# Fitting a nanobody to a folate pathway pyrophosphokinase

The target was 2-amino-4-hydroxy-6-hydroxymethyldihydropteridine pyrophosphokinase, a folate biosynthesis enzyme, from the PVC group of bacteria. The site lay along one helix, bordered by part of a second helix and by a strand and its adjoining loop. All structures and outcomes here came from structure prediction, and none was tested experimentally.

Target sequence: MVTAYIAFGSNLSDRNKNIQDAILLLKTHPKIKVIKTSSIIETEPEGGLKQGKFLNGAVKIETDLSARQLLQALQDVENKLGRERAVKNGPRTIDLDIIFYNDQTINEPDLIIPHPRWSQRSFVKDPIQEICE

Starting nanobody (VHH): QVQLQESGGGLVQAGGSLRLSCAASGSSLPFDLMGWYRQAPGKLRELVAAIIISGITGYADSVKGRFTISRDNAKNTVYLQMNSLKAEDTAVYYCNAERSYYPDDDSYWGQGTQVTVSS

Predicted structure:
């Protein structure tokens, strides 16, 4: 069993429903146990793009999945919720990011853990601090 | 007081099919998450299939393509269609329902129904 922290964000459609469905879908995975969920906060989009405000938070999980397998499971949840792909960096139904995977450092082409900007983003750092203890 | 009642278990030949049902009583509202777990002797209880209130599903790899979970929110009932049954599917099957996505919120279990697959 490995402890991991997942950040989530949603700025499209019914943001609360997207977050609830994402967490519920994690719970449908036989190798993922959801341990704790943070409060949900509302934030402005980065980069000054014309997008709606985000709802953000984090979940603490326990898993038997490798970091690569966990990434795939998160992508499957995003796909099941209809992740839009028409515009790069455009609005998302749901984003799920691995922030920490135990105390490991992973640096692979599409998998960097800890997430490289986690400590600079209050909408990631604050939710994780809420649930890490 | 919420109660879950499983039905549809039994003895079946390998390659056969069974349909499990689980009716929830004592709640007028549908559950956010319903699912089926199983436990074989000497093994830990494991998730087989789950379905969220919006209808999206998840399956264990060992049953994917053979089992189908569905729900009827009006009847507060969840179903598991089990096809192409194997000896490894022999277990007590438990219905589970969870009120919300919060991990420490209400979780309910049925008493279980035996499924036995003969070779």

Residues were numbered sequentially along each chain, without an antibody numbering scheme.

At the start, binder Asp32 and Leu33 in CDR1 rested on target Leu24 and Lys27, respectively. CDR2 covered target Asp21, Leu24, Leu25, Thr28 and Lys80. In CDR3, Glu98 formed a salt bridge with target Lys27, and Tyr101 lay across target Gln20, Ile23 and Leu24. Each mutant was made from the incumbent, the best design so far, and compared with it.

## The CDR loops and the target helices

With p.Ile56Val, predicted binding was reduced, and the starting design stayed the incumbent. In CDR2, valine touched target Leu25 and Lys80, just as isoleucine had. Being one carbon smaller, it may have covered their hydrocarbon surfaces less fully.

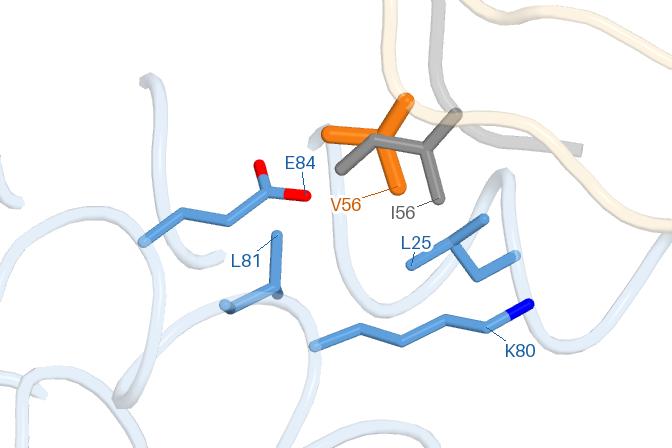
Binder p.Ile56Val, with the old side chain gray, the new one orange, and target Leu25, Lys80, Leu81 and Glu84 blue. Dashes in these pictures mark polar contacts in a single prediction; a bond that most other predictions lack is treated as absent in the text.

The CDR1 mutant p.Asp32Tyr was expected to be a much weaker binder and was dropped. Aspartate had sat against target Leu24, whereas with tyrosine the nanobody could not be placed reliably. The ring may have been too large for that spot.

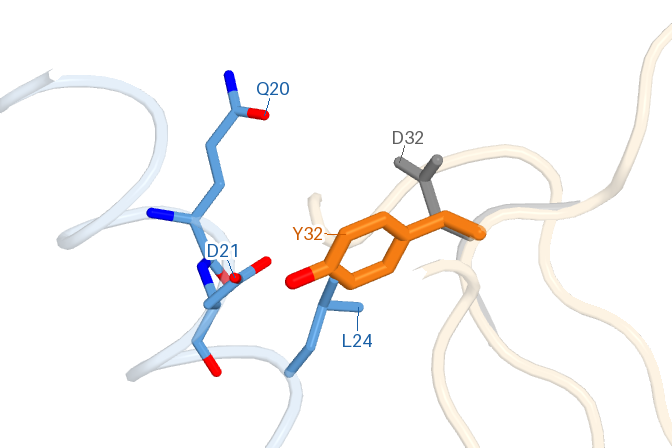
Binder p.Asp32Tyr laid onto the earlier design's pose, with target Gln20, Asp21 and Leu24.

Combining p.Thr57Glu/p.Gly58Gln/p.Glu98Tyr reduced predicted binding, so the incumbent stood. In CDR2, Glu57 kept the backbone hydrogen bond to target Lys80. Gln58 reached target Leu25 and hydrogen bonded to Thr28 and Lys80, which glycine had only grazed. Binder Tyr98 touched target Leu24 and traded the Lys27 salt bridge for a hydrogen bond. However, the nanobody shifted, separating binder Leu33 from target Lys27 and binder Tyr101 from target Gln20 and Ile23. The losses apparently outweighed the local gains.

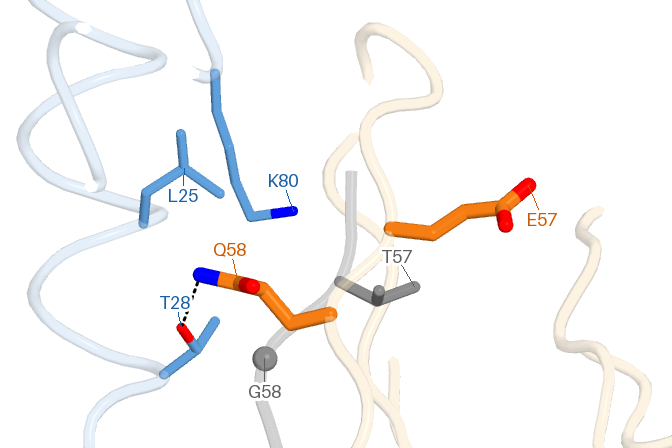
Binder p.Gly58Gln and p.Thr57Glu with target Leu25, Thr28 and Lys80.

For p.Ala50Thr/p.Ile56Phe/p.Glu98Gln, predicted binding fell sharply, and none of the mutations was kept. Binder Ala50 had touched target Thr28, binder Ile56 target Leu25 and Lys80, and binder Glu98 target Lys27. The mutant gave no trustworthy complex, so the added bulk in CDR2 could not be separated from the lost charge in CDR3.

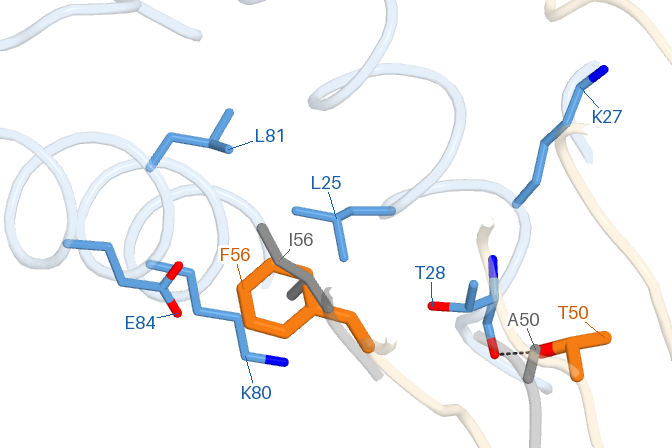
Binder p.Ile56Phe and p.Ala50Thr with target Leu25, Lys27, Thr28, Lys80, Leu81 and Glu84.

On its own, p.Glu98Trp greatly reduced predicted binding and was discarded. A large, neutral indole replaced the acidic partner of target Lys27, and the nanobody's placement became uncertain. Crowding, loss of the salt bridge or both could have been responsible.

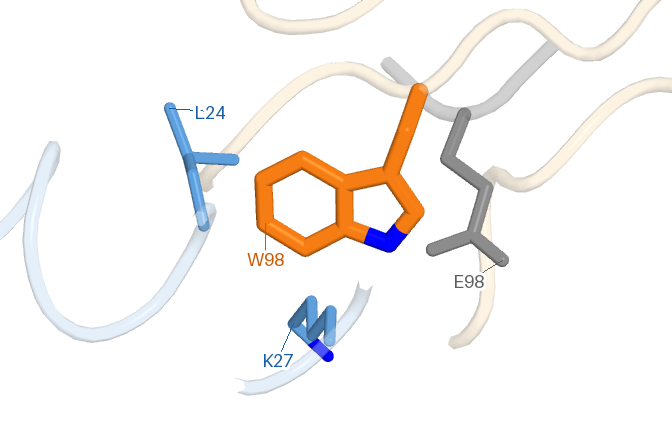
Binder p.Glu98Trp beside target Leu24 and Lys27.

## CDR2 and the rim of the site

The mutant p.Ala50Ser/p.Tyr59Arg/p.Pro103Glu was expected to bind far more weakly and was set aside. Binder Ser50 still met target Thr28, but binder Arg59 lost tyrosine's faint contact with target Thr28 and Pro30. In CDR3, Glu103 found no lasting partner where proline had rested on target Val34 and Ile35. Binder Tyr101 also lost target Leu24 and its backbone hydrogen bond to Lys27, suggesting that the rigid proline had helped shape the loop.

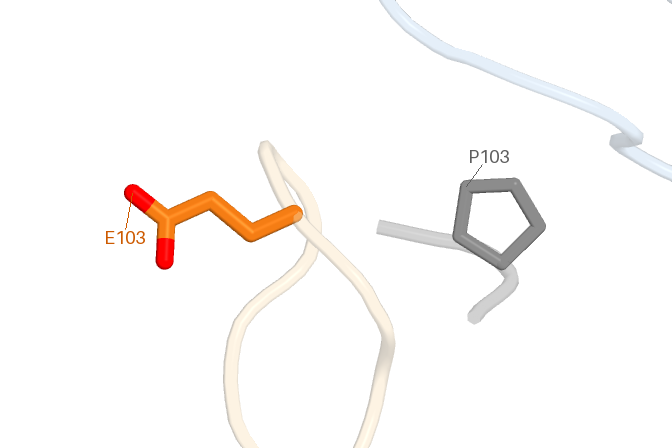
Binder p.Pro103Glu, with the old binder laid onto the new pose and no target residue near enough to draw.

Predicted binding was essentially unchanged by p.Tyr59His, which was not adopted. This CDR2 tyrosine had only brushed target Thr28 and Pro30, and histidine made no consistent contact, so the position seemed to contribute little.

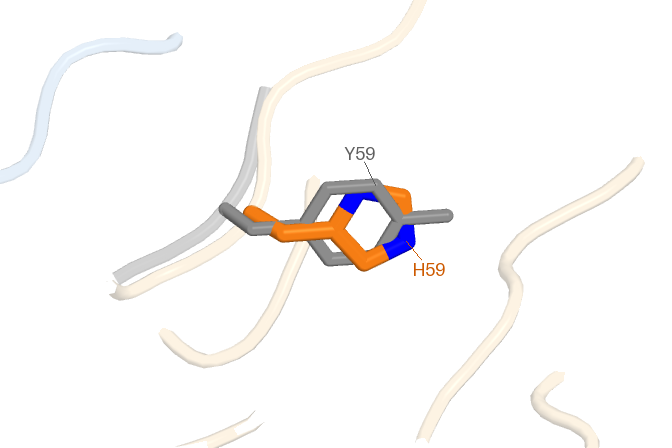
Binder p.Tyr59His, with no target residue close enough to show.

The CDR2 mutation p.Ile52Leu caused a large drop in predicted binding, leaving the starting design in place. Isoleucine had nestled against target Asp21, Leu24 and Leu25, while the leucine mutant had no dependable binding orientation. The side chains match in size but branch at different carbons, so shape probably mattered in this setting.

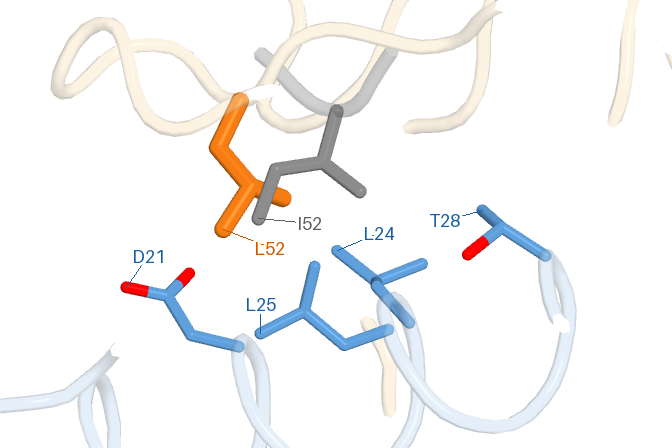
Binder p.Ile52Leu among target Asp21, Leu24, Leu25 and Thr28.

## CDR3 and the neighboring strand

With p.Asp105Phe, predicted binding improved, and the mutant became the incumbent. The CDR3 aspartate had made no stable contact, whereas phenylalanine lay on target Ile23, Leu24 and Lys27. Those aliphatic residues and the lysine's hydrocarbon stem plausibly offered a good seat for a ring. The rest of the loop adjusted as well. Binder Tyr101 left target Gln20, Ile23 and Leu24, binder Tyr102 met target Ile40 and hydrogen bonded to the Ser38 backbone, and binder Pro103 gained a backbone hydrogen bond to target Thr37.

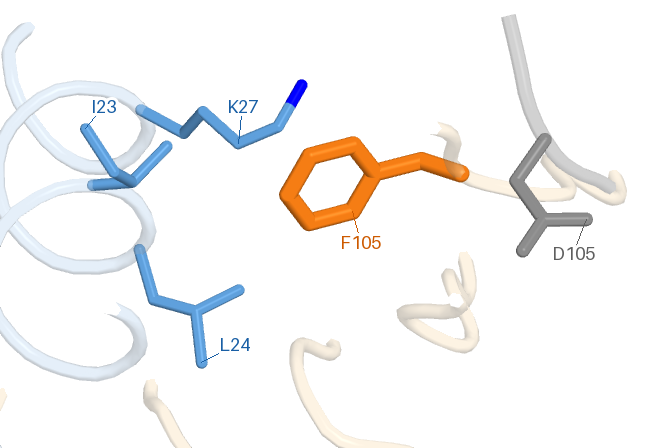
Binder p.Asp105Phe with target Ile23, Leu24 and Lys27.

Next, p.Ile56Tyr/p.Pro103Gln/p.Phe105Met strongly reduced predicted binding and was rejected. Binder Ile56 had been touching target Leu25 and Glu84; tyrosine touched Leu25 and Leu81 and hydrogen bonded to the Lys80 backbone. Binder Gln103 exchanged target Thr37 for Ser38 and Ser39, with hydrogen bonds to Ser39 and Glu130. But binder Met105 held only target Lys27, and binder Tyr102 lost its bond to target Ser38. The new polar contacts may have been poor compensation for losing the ring on target Ile23 and Leu24.

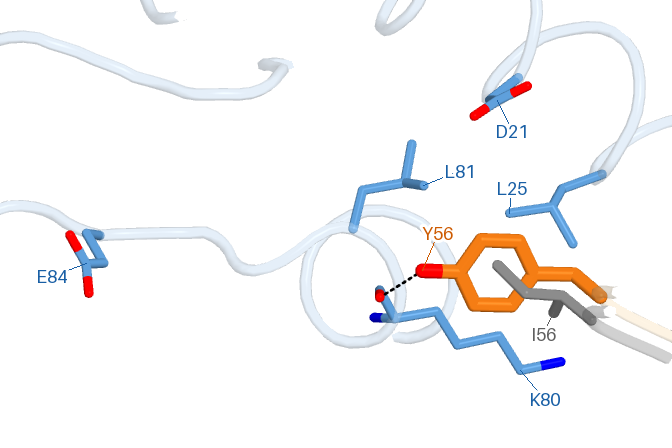
Binder p.Ile56Tyr with target Asp21, Leu25, Lys80, Leu81 and Glu84.

The mutant p.Tyr102Leu was expected to be a stronger binder and took over as incumbent. Tyrosine had engaged target Thr37, Ser38 and Ile40, yet leucine only skimmed target Lys27 and Thr37. Binder Pro103 also let go of target Thr37, and binder Phe105 of target Ile23. In return, binder Ser100 gained a backbone hydrogen bond to target Lys27, and binder Tyr101 returned to target Gln20 and Ile23. The benefit was probably indirect, with the smaller side chain letting CDR3 settle toward the helix.

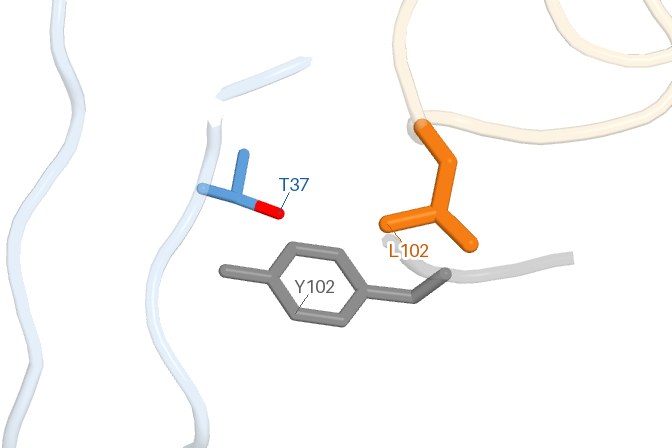
Binder p.Tyr102Leu near target Thr37, with the old binder laid onto the new pose.

## The loops along the main helix

Predicted binding was greatly reduced for p.Asp32Thr/p.Thr57His/p.Glu98Tyr, which went no further. In the incumbent, these positions had supplied packing against target Leu24, a backbone hydrogen bond to Lys80 and the salt bridge to Lys27, respectively. No reliable complex emerged to show which change mattered, although every mutant with an aromatic residue at binder position 98 had fared poorly.

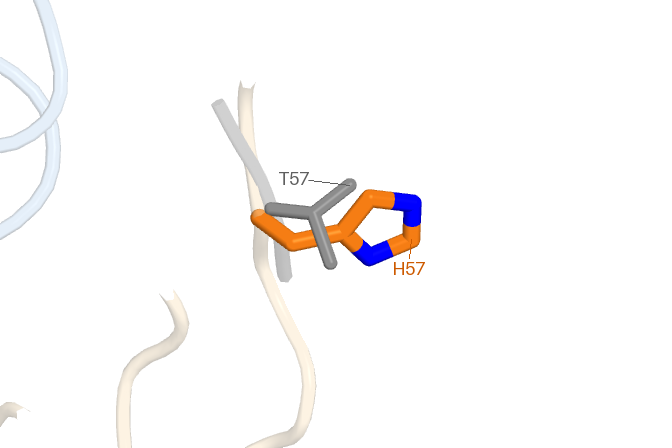
Binder p.Thr57His laid onto the earlier design's pose, with no target residue in drawing range.

Together, p.Ser54Arg/p.Glu98Ile/p.Ser100Ala improved predicted binding and were carried forward. In CDR2, serine had grazed target Lys17 and Asp21, and arginine only grazed Asp21. Binder Ile98 gave up the salt bridge for light contact with target Leu24 and Lys27. Binder Ala100 sat on target Gln20 instead of bonding to Lys27.

The nanobody also shifted. Its Asp32 moved from target Leu24 to a hydrogen bond with Gln20, its Leu33 gained target Leu24, and its Leu102 reached target Ile19. Meanwhile, binder Thr57 lost its bond to target Lys80, and binder Tyr101 left target Gln20. No single mutation could be credited, but the salt bridge was evidently dispensable in this arrangement.

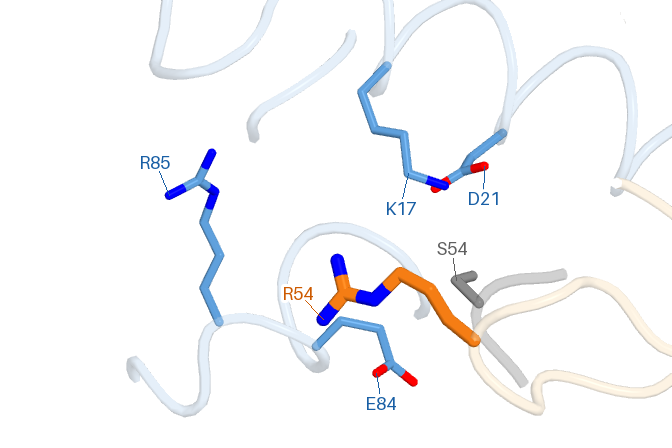
Binder p.Ser54Arg with target Lys17, Asp21, Glu84 and Arg85.

A stronger binder was predicted for p.Ile52Leu/p.Gly58Val/p.Ser107Asp, making it the incumbent. Binder Leu52 kept isoleucine's contacts with target Asp21, Leu24 and Leu25. Binder Val58 lightly touched target Leu25, Thr28 and Lys80, where glycine had brushed only Thr28. In CDR3, Asp107 just reached target Lys27, while serine had had no regular partner.

Elsewhere, binder Asp32 swapped target Gln20 for a salt bridge with Lys17, and binder Arg54 lay against target Lys17 and hydrogen bonded to Asn18. These gains may have outweighed binder Leu33 leaving target Lys27 and binder Ala50 leaving target Thr28. The same p.Ile52Leu had been very damaging in the starting design, so the shifted pose or the accompanying mutations presumably accommodated it.

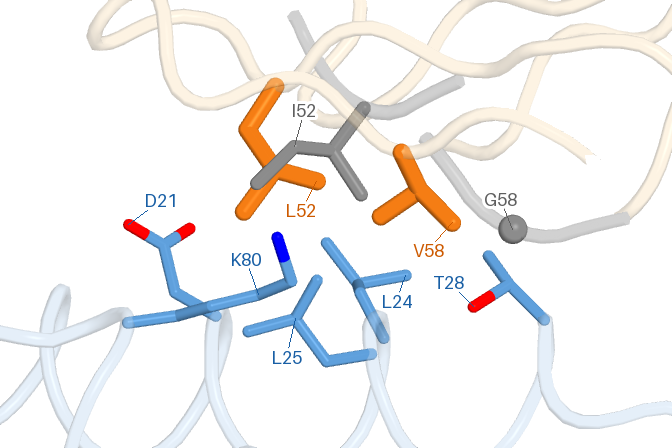
Binder p.Ile52Leu and p.Gly58Val with target Asp21, Leu24, Leu25, Thr28 and Lys80.

The mutant p.Ile53Gln/p.Ile56Asp/p.Ile98Val left predicted binding about the same and was not retained. In CDR2, Gln53 hydrogen bonded to target Lys17, against which isoleucine had packed, and Asp56 still met target Lys80. Binder Val98 stayed on target Leu24. Each position kept its partner, perhaps because lysines suit both polar and nonpolar neighbors and valine resembles isoleucine.

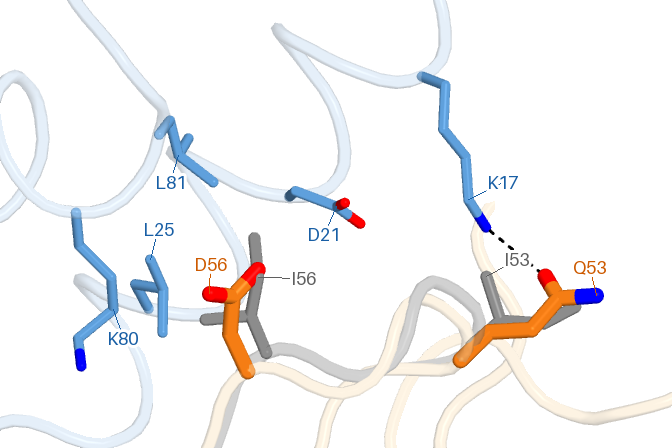
Binder p.Ile56Asp and p.Ile53Gln with target Lys17, Asp21, Leu25, Lys80 and Leu81.

## The CDR1 side

After p.Leu29Glu, predicted binding was effectively unchanged, and the incumbent remained. Neither side chain made lasting contact with the target, which probably explained why the added charge mattered so little.

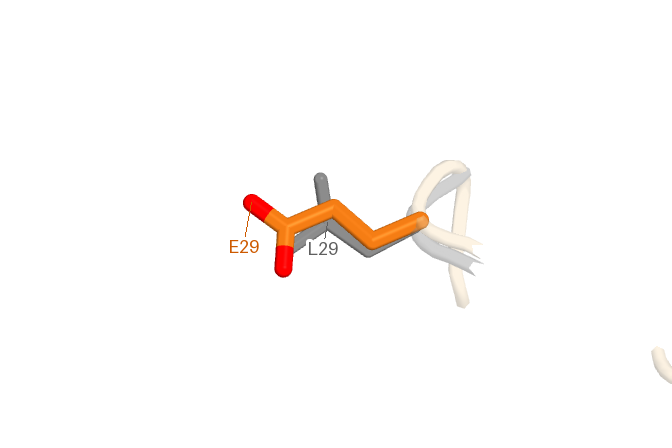
Binder p.Leu29Glu, with no target residue near enough to appear.

The mutation p.Leu33Ile made no clear difference to predicted binding and was left out. Both isomers rested on target Leu24. Binder Val58 gained packing against target Lys80 while binder Pro103 lost target Ser38, apparently an even trade.

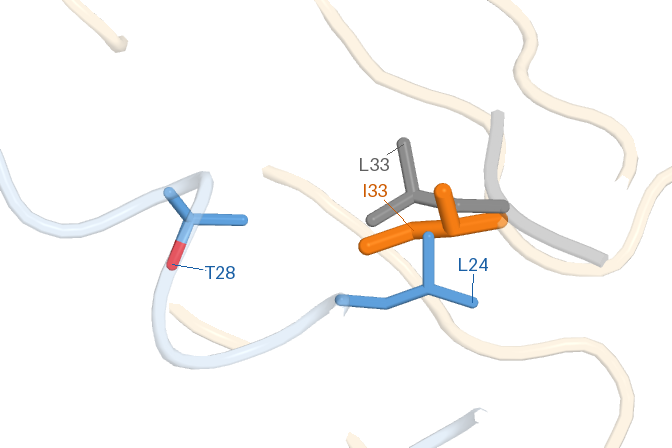
Binder p.Leu33Ile beside target Leu24 and Thr28.

## The whole interface

The best design carried p.Ile52Leu/p.Ser54Arg/p.Gly58Val/p.Glu98Ile/p.Ser100Ala/p.Tyr102Leu/p.Asp105Phe/p.Ser107Asp. It was expected to be a far stronger binder than the starting nanobody, and its interface was modelled with confidence.

Final sequence: QVQLQESGGGLVQAGGSLRLSCAASGSSLPFDLMGWYRQAPGKLRELVAAILIRGITVYADSVKGRFTISRDNAKNTVYLQMNSLKAEDTAVYYCNAIRAYLPDFDDYWGQGTQVTVSS

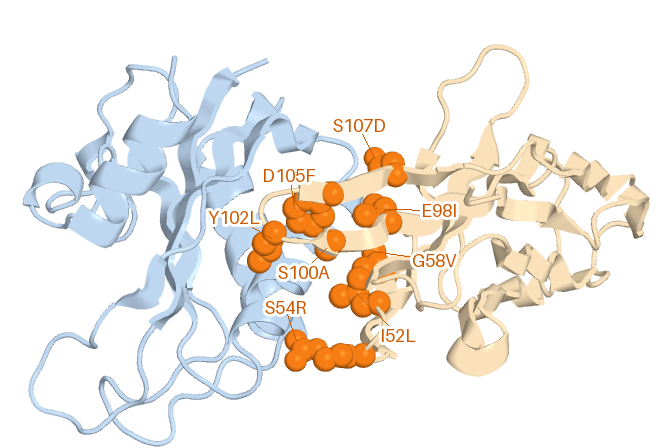
The final complex, with the target pale blue, the binder pale orange and side chains that differ from the start as orange spheres.

The predictions favored hydrophobic coverage of target Leu24, supplied by binder Leu33, Leu52, Ile98 and Phe105. Phenylalanine at 105, which also covered target Ile23 and Lys27, helped as a single mutation. So did leucine at binder 102, which ended up against target Ile19, Gln20 and Ile40. Nearby, the small binder Ala100 met target Gln20, and binder Pro103 lay on target Thr37 and Ser38.

Around that core, the favored design matched the target's polar groups. Binder Asp32 paired with target Lys17, binder Arg54 formed a salt bridge with target Asp21 and a hydrogen bond with Asn18, and binder Thr57 made a backbone hydrogen bond to target Lys80. There was room for variation at binder 29, 33 and 53, and valine was tolerated at 98.

The predictions disfavored tyrosine at binder 32 and tryptophan at 98. Combinations that put aromatics at 56 or 98, or replaced binder Pro103, also lost ground, though those effects were not isolated. Extra hydrogen bonds did not rescue mutants that gave up packing on the main helix, and the choice between isoleucine and leucine at binder 52 appeared to depend on the surrounding design.